# Reading side-chain substitutions in a minibinder for a YdhG-like protein

How can a small helical protein grip a surface where oily and charged groups lie side by side? The site on this YdhG-like domain-containing protein from Dysgonomonas offers aromatic rings and methionines, bordered by loops carrying both positive and negative charges. A binder has to cover the former while finding partners for the polar groups it takes away from water.

Target sequence: MELRPIDSYFLQHNDHINVCLQFLRQHILNLDENISESWKYEMPFFVYKKQMCCYLWVHKKLNQPYIGIVEGALVNNPALIQEGRARMKILLINPYEDLPMETINDILQQMLAIYKK

Starting 64-residue minibinder: NRPSPEAVATFRRLVDRIAELREAGDLAGAQRVYDEKNRFVAQQIDIMQDQLAEAVMPQIEAEN

The two are predicted to dock like this:
């Protein structure tokens, strides 16, 4: 029985980060029936039909999970940061607190609208 | 800080090789290259893996 790399990724962090990432994974998959997950660049990406729209990762220095938005320049929310990325932006999430679902959903709905047009 | 062209080329080679070895069923080989990828990324000052992925990513991932 082979464990897919994407499944391994969601098991390899500490418990709080794993739980947060697994929730976000399922939440993103549930946004639309056309969203699927894909292991690309050794990272967990989410694809709307055939277009990569977002990903999940862990900030190396901050040790926080985050949602990365591929078309970050097209999504408008003050919680998004860019750092050294050319167009992608990220939402850092504190895995030890209640998730900021209003912010998460605002960002994800703006993101999804890009691909549904 | 944007990744150098050399760093982008190295990252592309490593992730393509990992995928190639997994498809071939060489899981031990894939793990060795995965470990090499992690060492390479760790050497990149102020550059994270998603920045490398962004630079490697074509405008469309519609190939399958």
């Amino acid at each position: 029985m082979e464990l897919r790399p994407i499944d391994s990724y969601f098991l390899q962090h500490n418990d709080h980060i794993n739980v947060c990432l697994q929730f976000l994974r399922q939440h993103i998959l549930n946004l639309d029936e056309n969203i699927s997950e894909s292991w690309k660049y050794e990272m967990p990406f989410f694809v709307y039909k055939k277009q990569m729209c977002c990903y999940l990762w862990v900030h190396k220095k901050l040790n926080q999970p985050y949602i990365g938005i591929v078309e970050g320049a097209l999504v408008n929310n003050p919680a998004l940061i860019q750092e050294g990325r050319a167009r992608m932006k990220i939402l850092l999430i504190n895995p030890y607190e209640d998730l900021p679902m209003e912010t998460i959903n605002d960002i994800l709905q703006q993101m999804l609208a890009i691909y549904k047009k | 800080n944007r990744p150098s062209p050399e760093a982008v080329a190295t990252f592309r080679r490593l992730v393509d090789r990992i995928a190639e070895l997994r498809e071939a069923g060489d899981l031990a080989g894939a793990q060795r290259v995965y470990d090499e990828k992690n060492r390479f990324v760790a050497q990149q000052i102020d550059i994270m893996q998603d920045q490398l992925a962004e630079a490697v990513m074509p405008q469309i991932e519609a190939e399958n």

Every structure here is computed, and every binding outcome is inferred from those models rather than measured. Each step modifies the best design so far and is compared with it.

## Step 1: Lysine in place of Arg22, threonine in place of Asp50

Q: Can I order this pair of substitutions without worrying about losing binding?

A: No, predicted binding drops sharply. The binder's Arg22 forms a salt bridge with the target's Glu42, while Asp50 pairs with the target's Arg85 and hydrogen-bonds to its Tyr55 and Tyr66. The variant has no reliable bound arrangement, so its contacts cannot be read, and either substitution could be responsible.

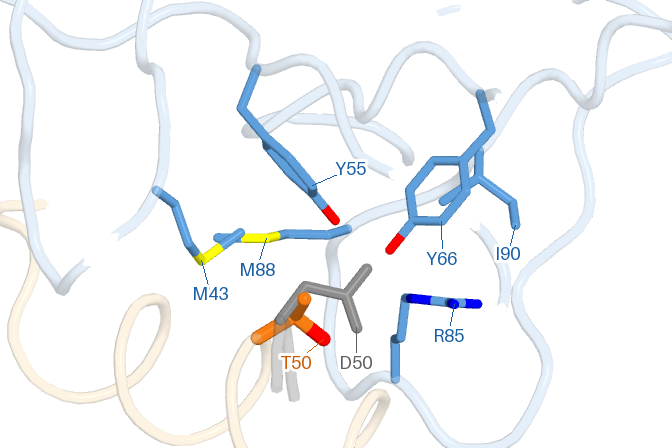
Threonine in place of Asp50 near the target's Tyr55, Tyr66 and Arg85, with the old side chain gray, the new one orange and target residues blue. The close-ups each come from a single predicted structure, whose polar contacts are dashed; the text follows the consensus of the predictions, so the two can differ.

## Step 2: Glutamate in place of Gln49, arginine in place of Gln51

Q: Do these substitutions make a better binder?

A: No, the prediction is far worse. Both glutamines sit in the binder's third helix and hydrogen-bond to target backbone, Gln49 at Tyr41 and Gln51 at Gly84. Trading neutral amides for charges may disrupt this, but the variant's placement is too uncertain to tell.

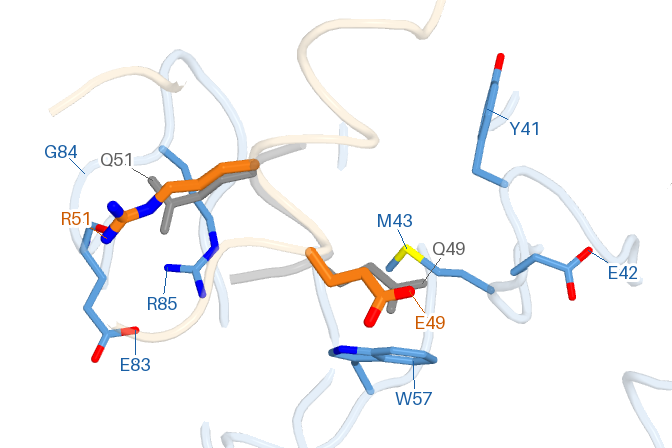
Glutamate in place of Gln49 and arginine in place of Gln51, with the target's Tyr41, Trp57 and Gly84.

## Step 3: Proline in place of Ile45

Q: In brief, what is the expected effect on binding?

A: It is expected to enhance binding, and Pro45 is carried forward. Neither residue touches the target steadily, so contacts do not explain the gain. Proline restricts backbone motion and may steady the binder loop leading into the third helix.

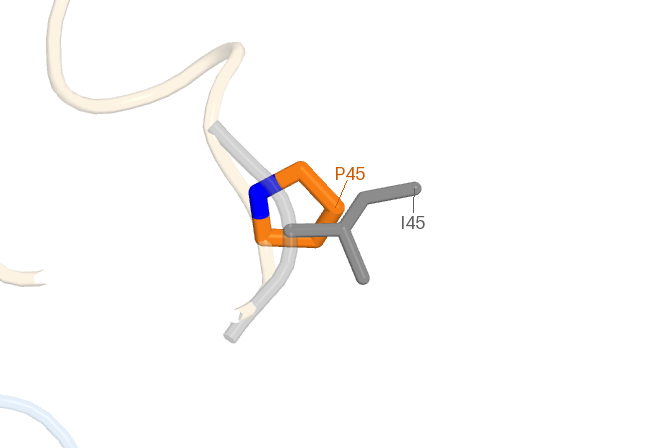
Proline in place of Ile45, with no target residue close enough to draw.

## Step 4: Isoleucine in place of Arg22

Q: Is this variant a stronger binder than the best design so far?

A: No, it is predicted to be much weaker. From the binder's first helix, arginine rests against the target's Pro5 and pairs with its Glu42. Short, uncharged isoleucine only grazes Pro5 and cannot form the salt bridge, suggesting that reach and positive charge matter here.

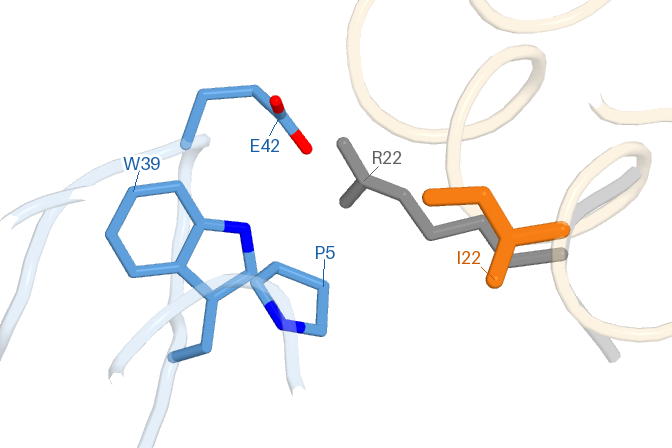
Isoleucine in place of Arg22, with the target's Pro5, Trp39 and Glu42.

## Step 5: Isoleucine in place of both Phe11 and Gln49

Q: Is binding worse or better with these substitutions?

A: Much worse, by prediction. The binder's Phe11 lies against the target's Tyr41, and Gln49 hydrogen-bonds to the target backbone at Tyr41 and Glu42. Isoleucine offers neither a ring nor an amide. No dependable complex emerges, and the two effects cannot be separated.

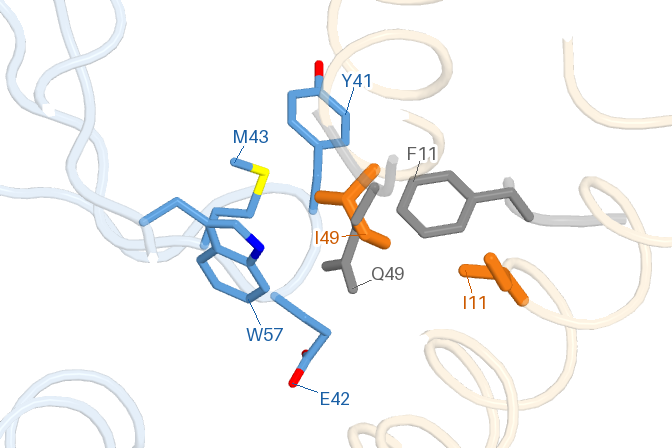
Isoleucine in place of Phe11 and Gln49, with the target's Tyr41, Glu42, Met43 and Trp57.

## Step 6: Isoleucine in place of Met57

Q: Can I make this substitution without risking binding?

A: No, binding is expected to drop. From the binder's third helix, methionine touches the target's Tyr41, Phe45, Met52 and Met88. Isoleucine keeps the others but loses Met88, probably because its branched side chain has less reach.

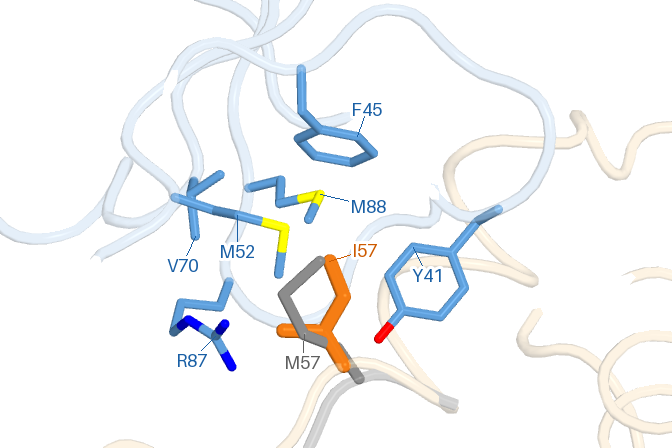
Isoleucine in place of Met57, with the target's Tyr41, Phe45, Met52 and Met88.

## Step 7: Glutamate in place of both Arg2 and Asp50

Q: Does this pair improve the binder?

A: No, it models far worse. The binder's Glu50 keeps aspartate's hydrogen bonds and salt bridge, but position 2 loses the target's Ala86. Binder Met48 also leaves the target's His59, while Leu27 gains the target's Glu2. Either the charge reversal or the longer acid could be the cause.

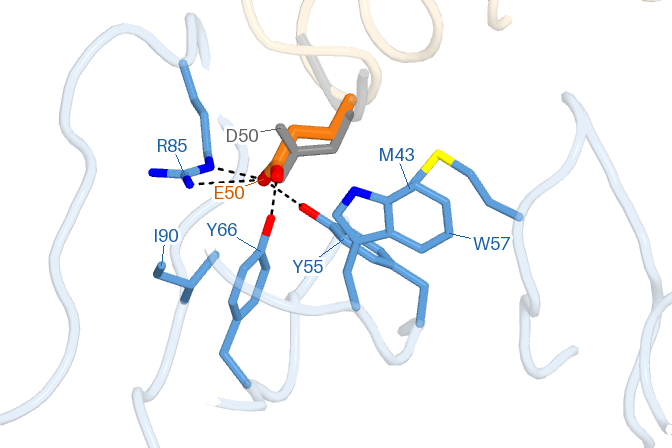
Glutamate in place of Asp50, with the target's Tyr55, Tyr66 and Arg85.

## Step 8: Histidine in place of Tyr34, glutamate in place of Met48

Q: What should these substitutions do to binding?

A: They are expected to enhance it, and both are carried forward. In the binder loop, Met48 simply leans on the target's His59. Glutamate keeps that contact and adds hydrogen bonds to the target's Tyr66 and Lys60 backbone, which also gains a bond from binder Gln44. His34, like tyrosine, only brushes the target's Glu42. The new polar bonds are a plausible explanation, though neither substitution is tested alone.

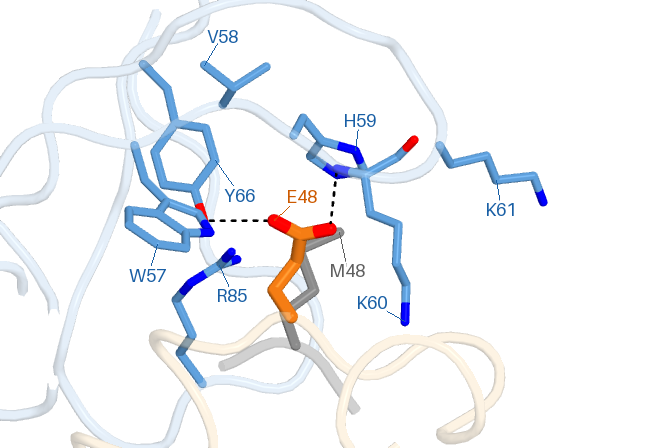
Glutamate in place of Met48, with the target's His59, Lys60 and Tyr66.

## Step 9: Arginine in place of Gln49, tryptophan in place of Ile60

Q: Is this variant stronger than the best design so far?

A: No, it is computed to be weaker. The binder's Arg49 keeps glutamine's contacts, and position 60 stays clear of the target. However, binder Phe11, Glu48 and Asp50 lose their packing against the target's Tyr41, Lys60 and Met43, respectively. Added bulk at either position may disturb the fit.

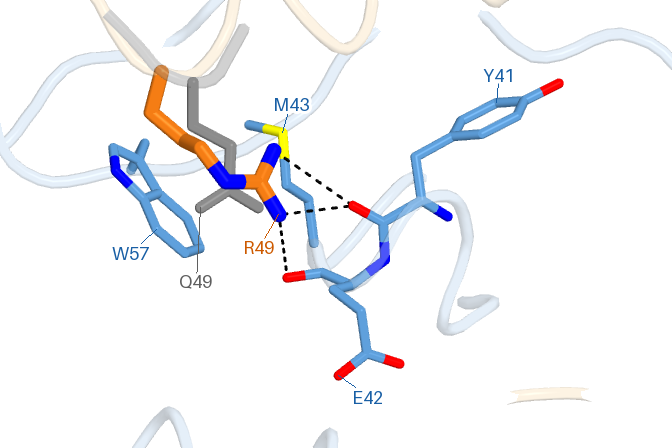
Arginine in place of Gln49, with the target's Tyr41, Glu42, Met43 and Trp57.

## Step 10: Glutamate in place of Ile60

Q: Is binding worse or better with this substitution?

A: Neither; the prediction is about unchanged, and Ile60 stays. This third-helix binder position has no lasting target contact with either residue, which probably explains why it tolerates a charge.

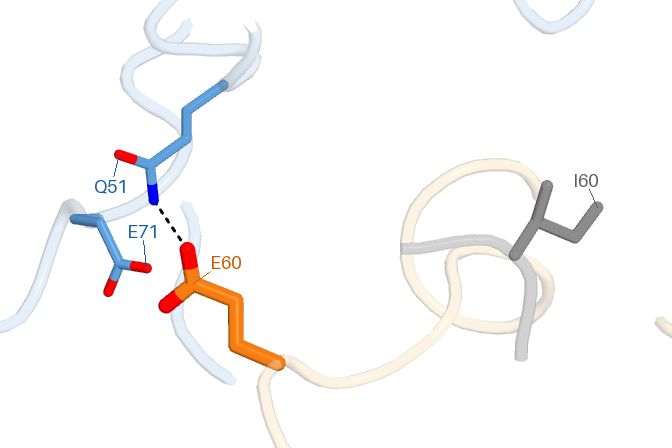
Glutamate in place of Ile60, with the old binder laid onto the new pose and the target's Gln51 and Glu71 drawn.

## Step 11: Isoleucine in place of Lys37, aspartate in place of Glu48

Q: Can I order this pair without worrying about losing binding?

A: Yes, predicted binding holds steady, though the pair is not kept. The binder's Ile37 loses most of lysine's contact with the target's Glu42. Asp48 gives up some packing but retains the hydrogen bonds to the target's Tyr66 and Lys60 backbone, adding one to Trp57. Either acid seems able to serve this polar patch.

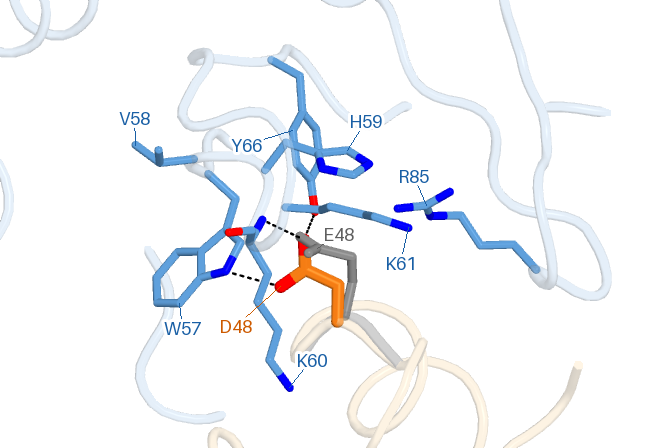
Aspartate in place of Glu48, with the target's Trp57, Lys60 and Tyr66.

## Step 12: Alanine in place of Pro58

Q: Does this substitution make a better binder?

A: Yes, in the models it does, and Ala58 is carried forward. Contacts offer no explanation: neither residue steadily meets the target, and binder Met57 even loses the target's Phe45. Alanine restores the backbone NH that proline lacks, which may stabilize the third helix.

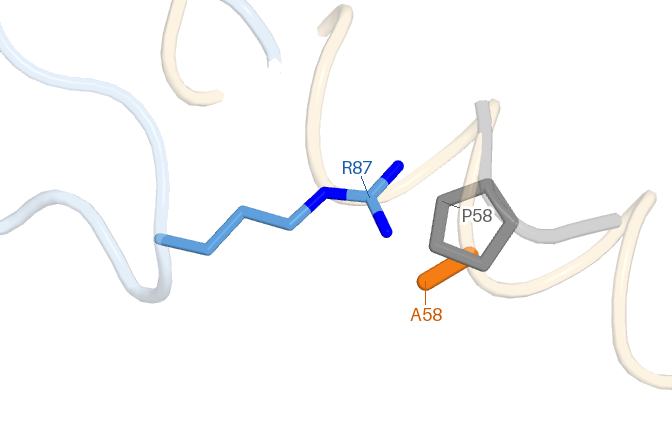
Alanine in place of Pro58, near the target's Arg87.

## Step 13: Histidine in place of Leu27

Q: Briefly, what effect on binding is expected?

A: Essentially none, so Leu27 stays. From the binder's second helix, both residues touch the target's Glu2, and histidine adds a hydrogen bond. Near the target's chain end, that bond may merely replace one with water.

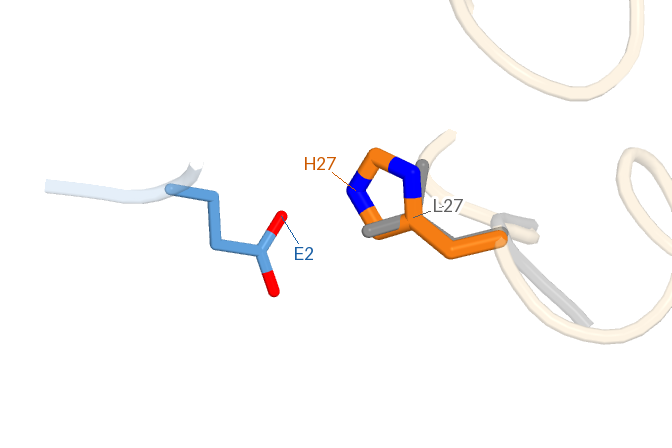
Histidine in place of Leu27, beside the target's Glu2.

## Step 14: Arginine in place of Asn1, glycine in place of Asp50

Q: Does this variant bind more strongly than the best design so far?

A: No, it is predicted to be equivalent and is not adopted. Binder position 1 skims the target's Gly84 either way. Gly50 gives up the salt bridge to the target's Arg85 and the bonds to its tyrosines, while binder Glu48 gains packing on Tyr66 and Met57 regains Phe45. Aspartate's network may be worth less than it looks, since burying a charge carries a cost.

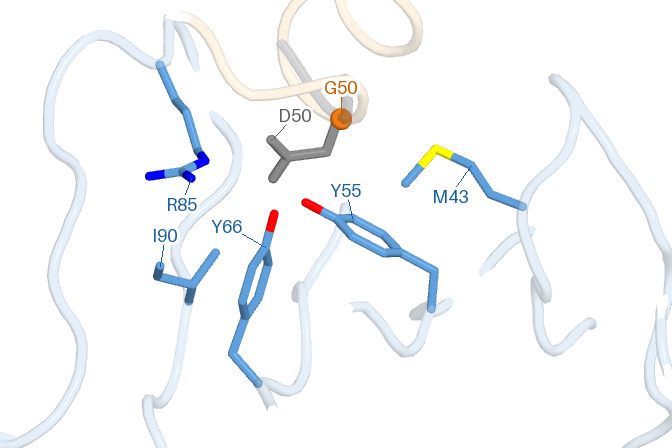
Glycine in place of Asp50, with the target's Met43, Tyr55, Tyr66 and Arg85.

## Step 15: Leucine in place of Gln51

Q: Is binding worse or better with this substitution?

A: Far worse, the models say. The binder's Gln51 hydrogen-bonds to the target's Gly84 backbone and rests against Gly84 and Arg85. Leucine makes no stable contact, the binder shifts, and its His34 loses a hydrogen bond it has by now formed with the target's Glu42. The amide appears to help hold the binder in position.

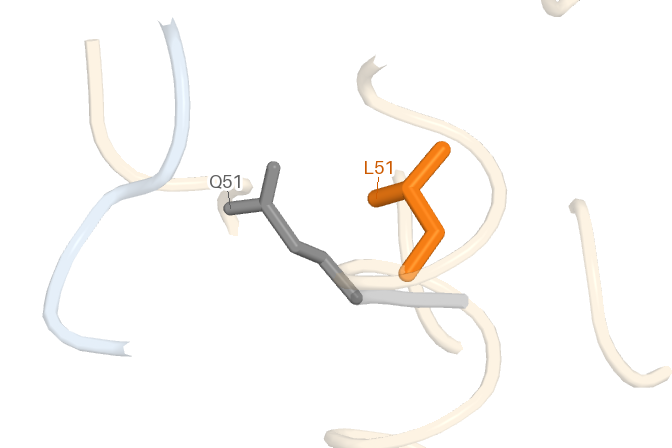
Leucine in place of Gln51, with the old binder laid onto the new pose and no target residue close enough to draw.

## Step 16: Serine in place of Asp50

Q: Can I order this substitution without losing binding?

A: Yes, binding is expected to hold steady, and Asp50 stays. The binder's Ser50 loses the salt bridge but hydrogen-bonds to the target's Tyr55, Tyr66 and Arg85. As with glycine, a negative charge seems optional here.

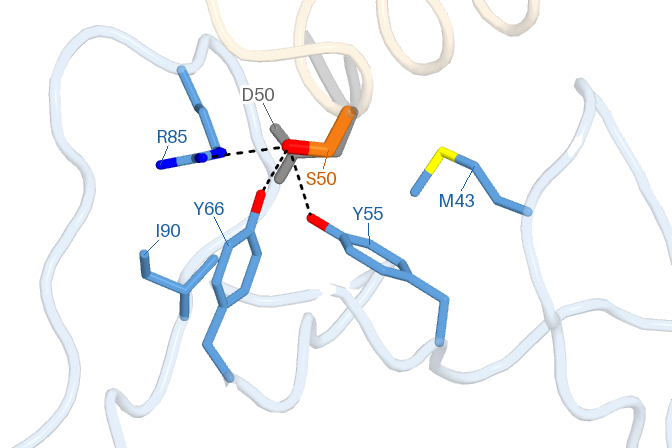
Serine in place of Asp50, with the target's Tyr55, Tyr66 and Arg85.

## What this target wants from a binder

The overall best design comes from step 12 and combines His34, Pro45, Glu48 and Ala58. It is predicted to bind far better than the starting design, with a confidently modelled interface.

Final sequence: NRPSPEAVATFRRLVDRIAELREAGDLAGAQRVHDEKNRFVAQQPDIEQDQLAEAVMAQIEAEN

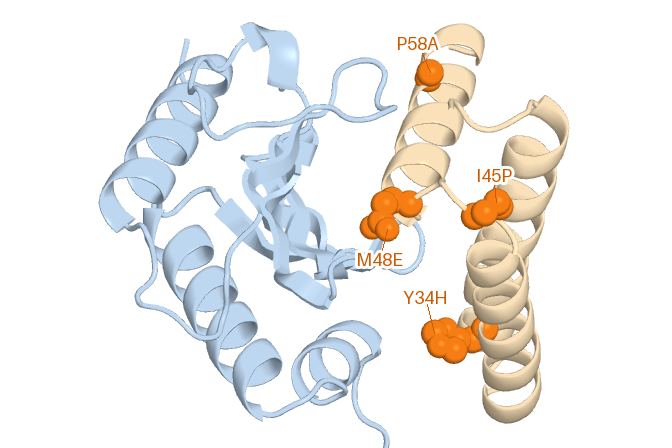
The whole final complex, with the target pale blue, the binder pale orange and side chains that differ from the start as orange spheres.

The predictions favor three binder side chains most directly: long, positive Arg22 for the target's Glu42, the Gln51 amide for its Gly84 backbone, and flexible Met57 reaching its Met88. Avoid the branched hydrophobic replacements tried at these positions.

They also favor keeping binder Gln49, Phe11 and Arg2, although these are altered only in pairs. An acid at binder position 48 suits the target's Tyr66 and Lys60 backbone, with His34 sharing the credit. Binder Glu54, which hydrogen-bonds to the target backbone from Ala86 to Met88, remains untested.

Binder position 50 accepts aspartate, serine or, alongside Arg1, glycine, while threonine and glutamate appear only in pairs that fare badly. Positions 27, 37 and 60 show some tolerance. Away from direct contact, the predictions favor proline at loop position 45 and alanine over proline at helix position 58.